The starting design is a 66-residue helical minibinder set against shikimate kinase from Chloroflexota.

Target sequence: MNNNVYITGFSGSGKSTSGKELAQLLERDFVDMDSEIEKLQNESIPSIFTNHGEPFFRSIETGLLDSISRKTDQIVSTGGGVPTIPENVRIMRCTGKIVCLIASVETLSQRISHHSATDGEKADRPMIVSDNQTERIRDLLEIRRESYEQADVLVDTENKSPRMIANEISKVLEL

Starting sequence: SAADKLVAVVKEALKNGLSDKEFYKGYKEVTDGLDEKEQIEVSEEVNKEFKNDKDALLLLFEQFYF

Computed backbone of the complex, before any changes:
């Protein structure tokens, strides 16, 4: 239909870096939803959460996703919570394919920290106030497991470069 | 009110150390009963209550963003 590729997954899974590589490989436009939200709101995402809270952020997210979905042949890096909203999943399925990137809890924990570059998220601070960041990530992933499993394809990113992941996505989706 | 219930859930999580699953459950039990407009209004009221409480605001952000 619109042949978009929507990349989902938890923070630190490499959505933006792999998405950029895929967009270059396929000569398609790349969109990072979190960056677009901050641009359109003229406000950082942490500040949006502080001033308005999660439901407001989700409403902005869905509005932006709907706007993006009306274009064709895009590679879209979505925020970690995008697939938790049923309307978002409907929009993505109607306009393209959903690829969820996965990694081990240990790898996600490392990438969320400052030393491991994340996929363009403004907060480069880890969940450092937690005594057990790994266990917190495991719990958050379990809360979201069913949402992420709604993807058309799951791609394991463990020990793979962004270029390798992009090639795998291209092959699996037959692009 | 729904705002009072959410404030209580956040305060309990900070004071008594709820797991992320317990906090999520408590939060969603309140918000799932609300339409989208109500969810936004209640969440803004809750955030105003915690305006100067960095730990509460971080808890909410960390739960739902990553």
């Amino acid at each position: 239909m619109n042949n978009n590729v929507y990349i989902t997954g938890f923070s630190g899974s490499g959505k933006s870096t792999s998405g950029k590589e895929l967009a270059q490989l396929l000569e398609r436009d790349f969109v990072d939803m979190d960056s677009e939200i901050e641009k359109l709101q003229n406000e950082s995402i942490p500040s949006i959460f502080t001033n308005h809270g999660e439901p407001f952020f989700r409403s902005i997210e869905t509005g932006l996703l709907d706007s993006i979905s009306r274009k064709t042949d895009q590679i879209v890096s979505t925020g970690g919570g995008v697939p938790t909203i049923p309307e978002n999943v409907r929009i993505m399925r109607c306009t393209g394919k959903i690829v969820c990137l996965i990694a081990s809890v240990e790898t996600l924990s490392q990438r969320i920290s400052h030393h491991s570059a994340t996929d363009g998220e403004k907060a480069d601070r880890p969940m450092i106030v937690s005594d057990n960041q790994t266990e917190r990530i495991r719990d958050l992933l379990e809360i979201r497991r069913e949402s992420y499993e709604q993807a058309d394809v799951l791609v394991d990113t463990e020990n793979k470069s962004p270029r390798m992941i992009a090639n795998e996505i291209s092959k699996v989706l037959e692009l | 009110s729904a705002a009072d219930k959410l404030v209580a859930v956040v305060k309990e999580a900070l004071k008594n150390g709820l797991s992320d699953k317990e906090f999520y459950k408590g939060y969603k039990e309140v918000t799932d009963g609300l339409d989208e407009k109500e969810q936004i209004e209640v969440s803004e009221e809750v955030n105003k209550e915690f305006k100067n409480d960095k730990d509460a605001l971080l808890l909410l952000f960390e739960q739902f963003y990553f």

Binder helix 2 lies along the target's Arg136 to Ile143, and helix 3 covers the target's Phe49 to Phe56. Helix 4 rests Phe61 and Tyr65 on the target's Ile45 and Phe49, while the binder's terminal Phe66 reaches the target's Phe10 and Ser11. All structures and binding effects here are predicted, not measured. The baseline, always the best design so far, begins as this sequence.

## Mutant 1

What do E44R in helix 3 and K54D and L58Q in helix 4 do?

Prediction: The mutant scores above the start and becomes the baseline. Arg44 keeps the glutamate's hydrogen bond and packing with target His52, and position 54 still has no steady contact. Unlike leucine, Gln58 engages the target, hydrogen-bonding to the Met127 backbone and packing on Val129. Its amide may explain the gain, though it is not tested alone.

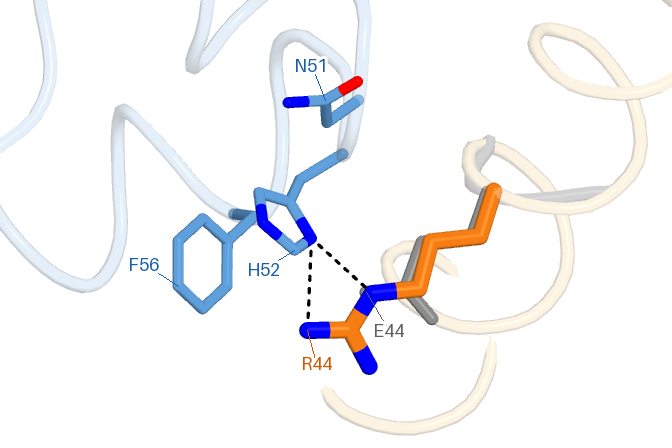
E44R near target Asn51, His52 and Phe56, with the old side chain gray, the new one orange and target residues blue. Dashes in these pictures mark polar contacts in a single prediction; the text counts only contacts that most of the models share.

## Mutant 2

How does the baseline take D20Y, I40W and F66E?

Prediction: Together they are very harmful, leaving no reliable placement on the target. Phe66 had packed against target Phe10, Ile112 and Met127, greasy surroundings that probably suit glutamate poorly. Trp40 may also crowd target Pro55 and Phe56. The baseline stays.

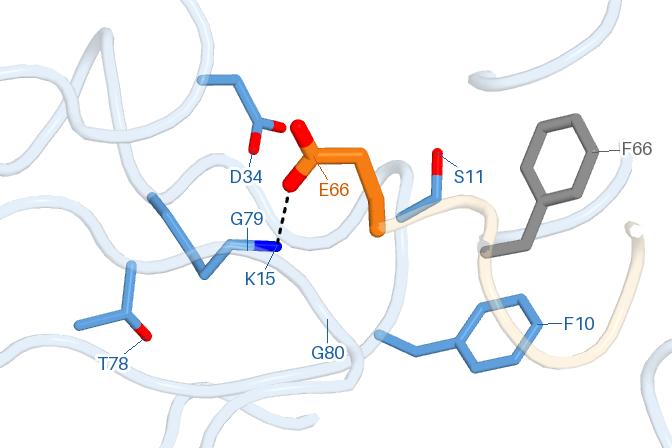
F66E with target Phe10, Ser11, Lys15 and Asp34.

## Mutant 3

What follows from S43K, E62R and F66H?

Prediction: This mutant scores far below the baseline and is dropped. Its position on the target is uncertain, so only the old contacts offer clues. Glu62 formed a salt bridge with target Arg136, which arginine would be expected to repel, and lysine is long for Ser43's place against target Pro55.

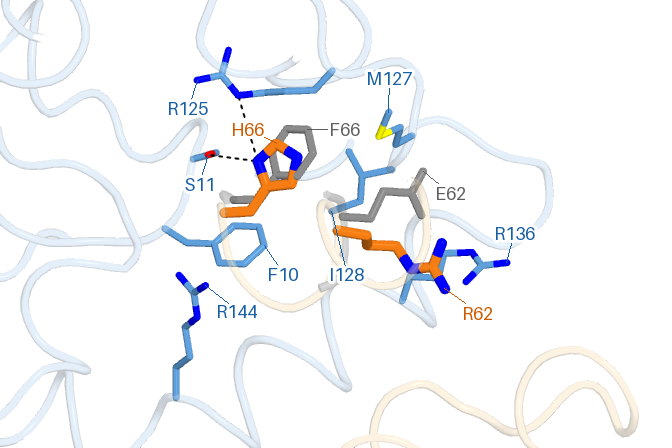
F66H and E62R with target Phe10, Met127 and Arg136.

## Mutant 4

How do D20F, S43A and Q63L compare?

Prediction: A stronger binder is expected, and it becomes the baseline. Asp20 paired with target Arg136 but sat near the like-charged Asp139. Phe20 packs on both and on Leu140, and its backbone hydrogen-bonds to Asp139. Relieving the repulsion plausibly outweighs losing the salt bridge. Ala43 stays on target Pro55 without serine's bond to the His52 backbone, while position 63 remains marginal.

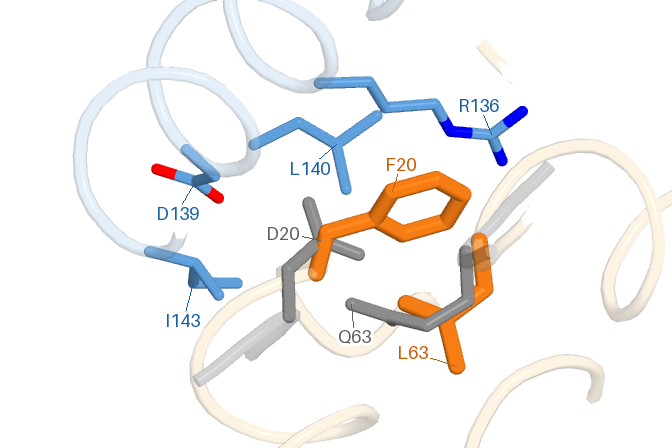
D20F and Q63L with target Arg136, Asp139, Leu140 and Ile143.

## Mutant 5

What about F20L, E62F and F66H?

Prediction: The combination is harmful and is not kept. Leu20 preserves the old contacts. Phe62 packs on target Arg136, Ile137 and Leu140 but forfeits the salt bridge and a bond to the Ile128 backbone. His66 adds a hydrogen bond to target Ser11 yet loses Ile112 and Arg125 to Met127, suggesting that polarity cannot replace broad packing here.

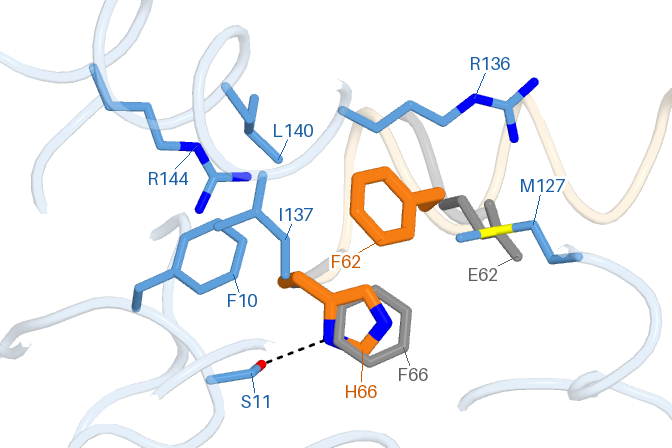
F66H and E62F with target Phe10, Ser11, Arg136 and Ile137.

## Mutant 6

Where do F20Q, E36S and Q39W leave the design?

Prediction: It scores far below the baseline, which stands. Gln20 touches the same target residues but loses the backbone bond to Asp139, and its amide may cover Leu140 less well than a ring. Ser36 gives up a faint contact, while Trp39 adds target Glu54 to Pro55. These modest shifts do not fully explain the drop.

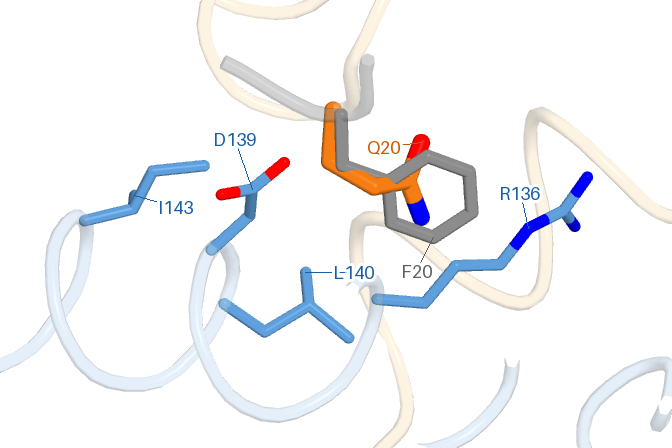
F20Q with target Arg136, Asp139 and Leu140.

## Mutant 7

What is the effect of E29A, L63Q and F66N?

Prediction: The mutant is expected to be a much weaker binder and is discarded. Position 29 has no steady contact, and Gln63 gains a backbone bond to target Arg144. Small, polar Asn66 keeps target Phe10 and Ser11 but loses its other packing. Binder Tyr65 also loses its bond to target Asp34, so the whole tail may be less well seated.

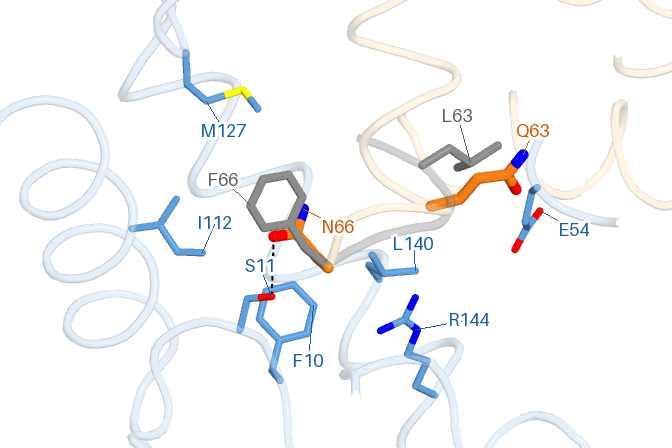
F66N and L63Q with target Phe10, Ser11 and Arg144.

## Mutant 8

How do K21A, F61M and F66W fare?

Prediction: They prove very harmful in the model, so the baseline holds. Ala21 only grazes the target, where lysine packed on Asp139 and Glu142. Met61 loses target Ile45 and Arg125. Trp66 shifts toward target Ile137 and Leu140, abandoning the backbone bonds to Ser11 and Arg144, perhaps because its double ring is too large.

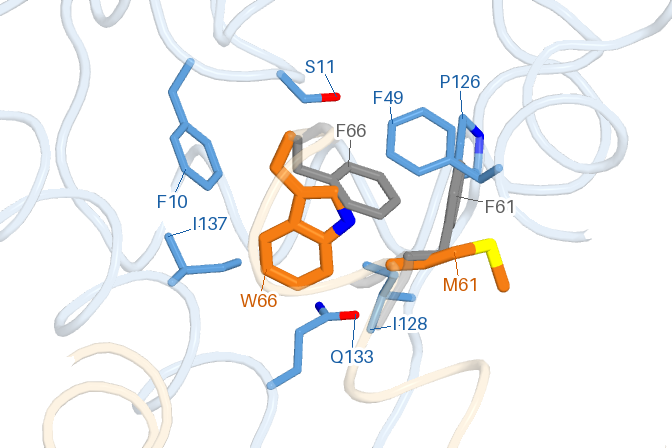
F66W and F61M with target Phe10, Phe49 and Ile137.

## Mutant 9

What happens with three leucines, I40L, F61L and E62L?

Prediction: The mutant falls far below the baseline and is set aside. Leu40 slips off target Pro55, and Leu61 retains only Pro46 from the ring's broad patch. Leu62 touches target Arg136 but cannot pair with its charge. Hydrophobicity alone seems insufficient without the matching shape or charge.

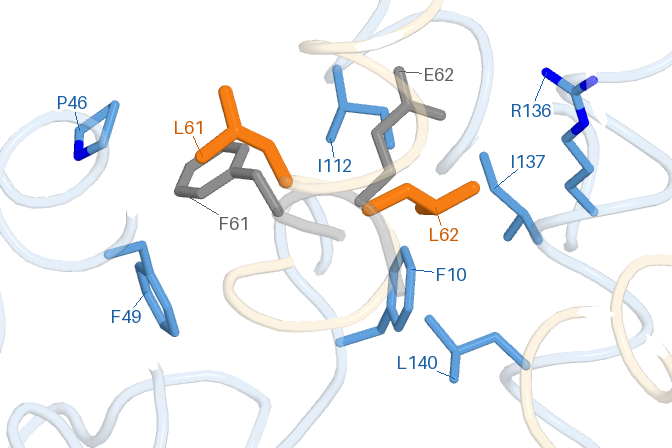
E62L and F61L with target Pro46, Phe49 and Arg136.

## Mutant 10

What comes of S19M, Y24E and L63V?

Prediction: Much weaker binding is expected, and none is carried forward. Glu24 scarcely reaches target Ile143, on which tyrosine packed, and adds charge beside that nonpolar side chain. Binder Phe20 and Lys21 lose their backbone bonds to target Asp139, suggesting that helix 2 shifts. Positions 19 and 63 have little contact before or after.

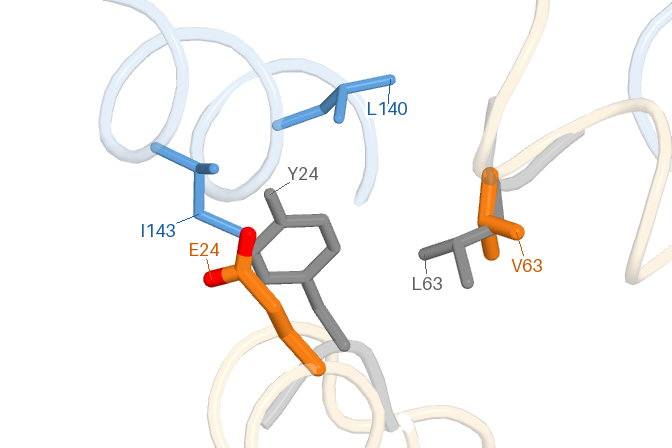
L63V and Y24E with target Leu140 and Ile143.

## Mutant 11

How does Y24E do alongside F61I and Y65E?

Prediction: The set is very harmful and is dropped, with no dependable arrangement of the complex. It removes both rings that covered target Ile45 and Phe49. Tyr65 also hydrogen-bonded to target Asp34, which a glutamate would probably repel.

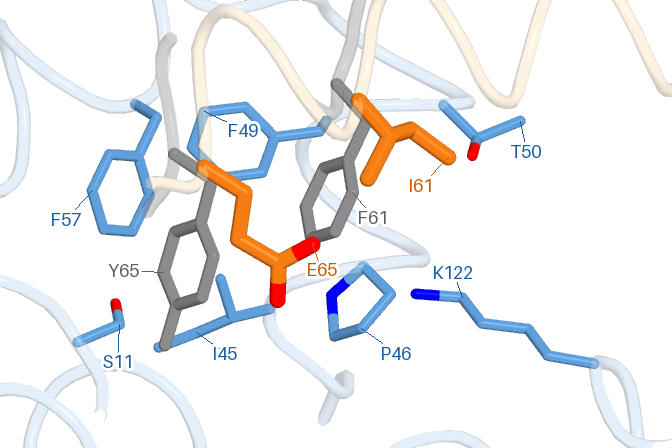
Y65E and F61I with target Ile45, Pro46 and Phe49.

## Mutant 12

What do K21I, Y24H and D32K, all in helix 2, bring?

Prediction: The mutant is expected to be a stronger binder and takes over as the baseline. Ile21 stays on target Asp139, though without the backbone bond, and trades Glu142 for Ile143, a plausible hydrophobic gain. His24 keeps a ring on that same isoleucine. Lys32, like the aspartate before it, has no steady target contact.

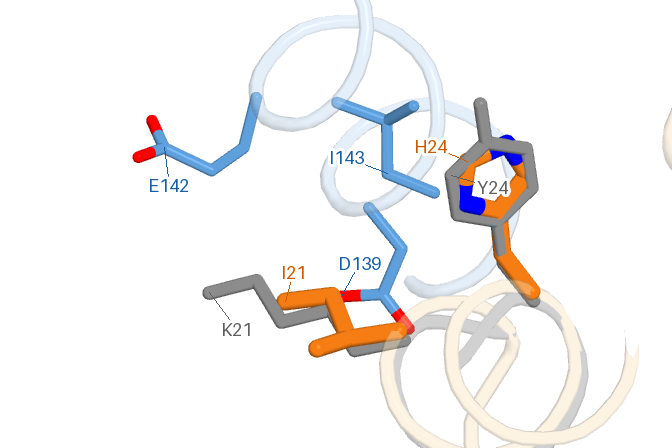
K21I and Y24H with target Asp139, Glu142 and Ile143.

## Mutant 13

How do E36R, Q58E and F64P change things?

Prediction: The result scores far below the baseline and is not kept. Arg36 gains a bond to the target's Pro55 backbone. Glu58 forms a salt bridge with target Arg136 but gives up glutamine's bonds to Arg125 and the Pro126 backbone. Pro64 keeps the old contacts, though proline may distort helix 4.

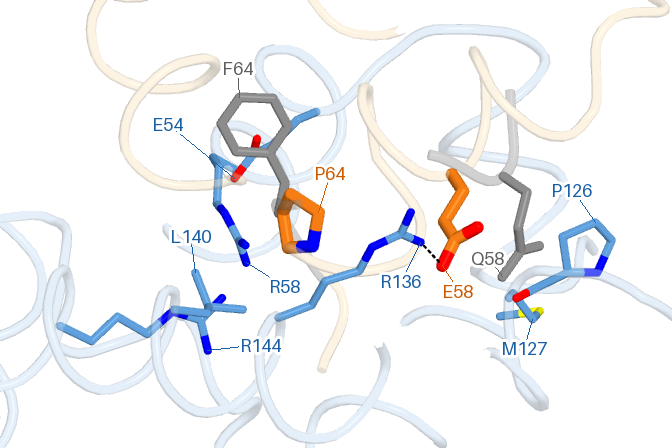
F64P and Q58E with target Glu54, Arg58, Pro126 and Arg136.

## Mutant 14

What results from E36P, F64W and F66Y?

Prediction: The mutations are harmless, scoring about level with the baseline, which is retained. Pro36 loses only a faint contact, and Trp64 adds packing on target Phe49. Tyr66 preserves the backbone bonds to target Ser11 and Arg144 and gains a bond to the Met127 backbone. Its phenylalanine-like ring probably explains the tolerance.

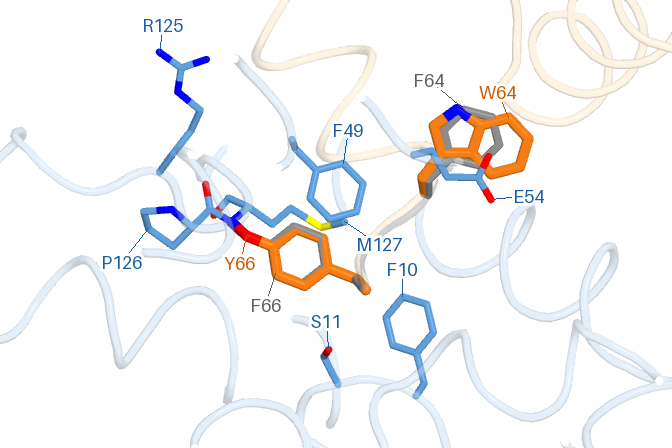
F66Y and F64W with target Phe10, Ser11, Phe49 and Met127.

## Mutant 15

What if I21A, Q39N and L57V each shorten a side chain?

Prediction: A much weaker binder is expected, so the baseline stays. Ala21 only brushes target Asp139 and Ile143, which suggests that this position needs bulk. Asn39 still packs on target Pro55, and position 57 remains peripheral. Elsewhere, binder Glu62 loses its bond to the target's Ile128 backbone.

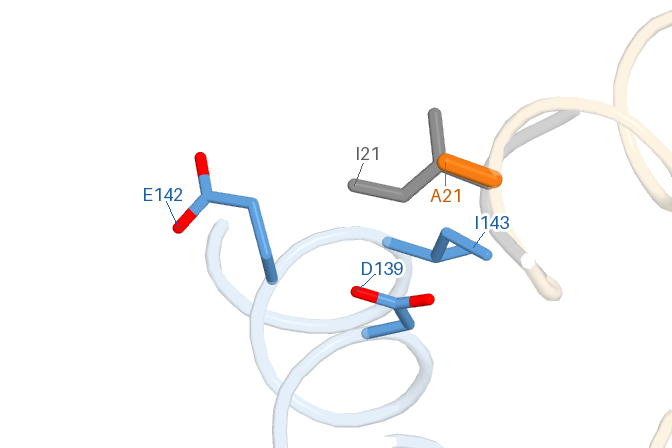
I21A with target Asp139, Glu142 and Ile143.

## Mutant 16

How does the design respond to I21L, R44S and E62W?

Prediction: It scores far below the baseline, which carries on. Leu21 keeps its packing, but Ser44 loses the hydrogen bond to target His52. Trp62 packs widely at the cost of the salt bridge to target Arg136. Its bulk may also displace binder Phe66, which loses target Pro126 and Met127.

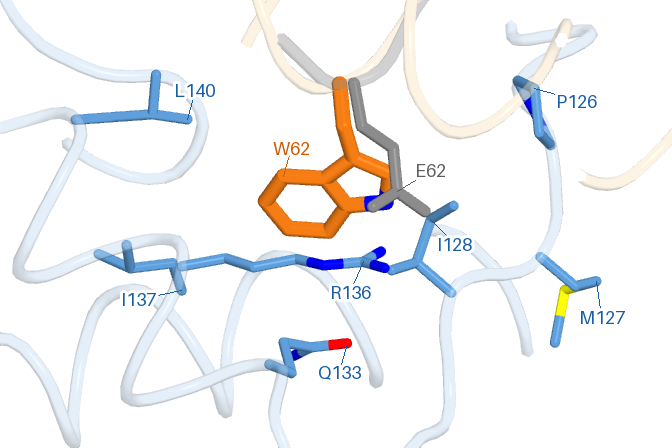
E62W with target Ile128, Gln133, Arg136 and Ile137.

## Mutant 17

What do F61M, E62F and F66L do to the binder's C-terminal end?

Prediction: They are very harmful and are left out. Met61 again loses target Ile45, Phe62 cannot form the salt bridge, and Leu66 loses the backbone bonds to target Ser11. Binder Tyr65 also leaves target Asp34, suggesting that these neighbors support one another.

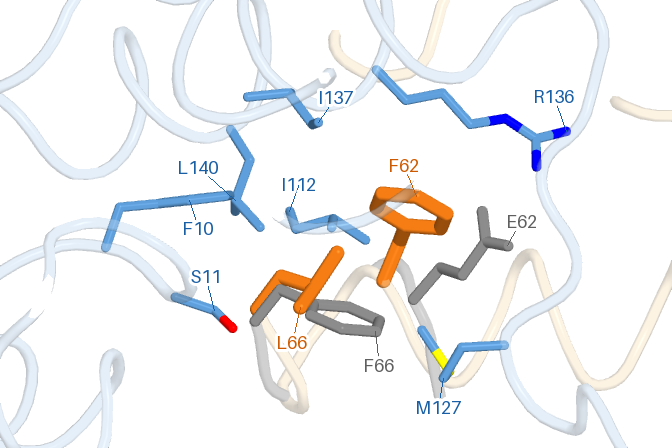
F66L and E62F with target Phe10, Ser11, Met127 and Arg136.

## What the predictions favor

Mutant 12 is the best overall, scoring far above the start with a confidently modelled interface. It carries D20F, K21I, Y24H, D32K, S43A, E44R, K54D, L58Q and Q63L.

Final sequence: SAADKLVAVVKEALKNGLSFIEFHKGYKEVTKGLDEKEQIEVAREVNKEFKNDDDALQLLFELFYF

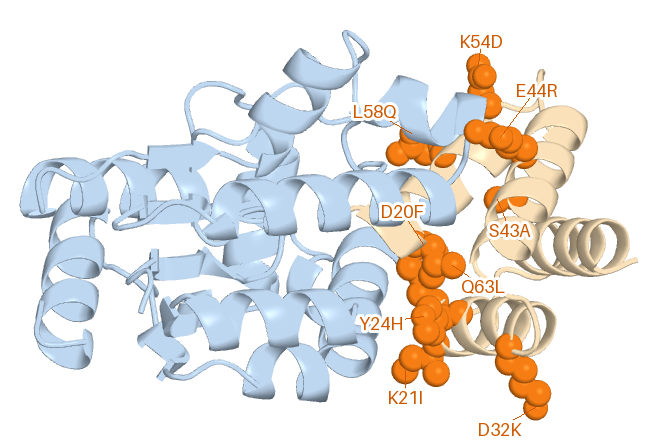
The final complex, with the target pale blue, the binder pale orange and side chains that differ from the start as orange spheres.

Because mutations always come in groups, preferences at single positions are inferences. At the binder's C-terminal end, the predictions favor rings at 61 and 65 over target Ile45 and Phe49, with Tyr65 bonding to Asp34. Position 66 suits phenylalanine or tyrosine, packed on target Phe10 with its backbone bonded to Ser11 and Arg144. Glu62 pairs with target Arg136, and Gln58 supplies hydrogen bonds to the target's Arg125 and Pro126.

In binder helix 2, the predictions favor sizeable nonpolar side chains at 20 and 21 and a ring at 24, covering target Leu140 and Ile143. In helix 3, Ile40 packs on target Pro55 and Phe56, while a long polar side chain at 44 reaches His52.

The changes to avoid are those that accompany predicted losses: replacing Glu62 or Phe61, alanine at 21, acids at 24 or 65, and anything at 66 that departs from a phenylalanine-like ring.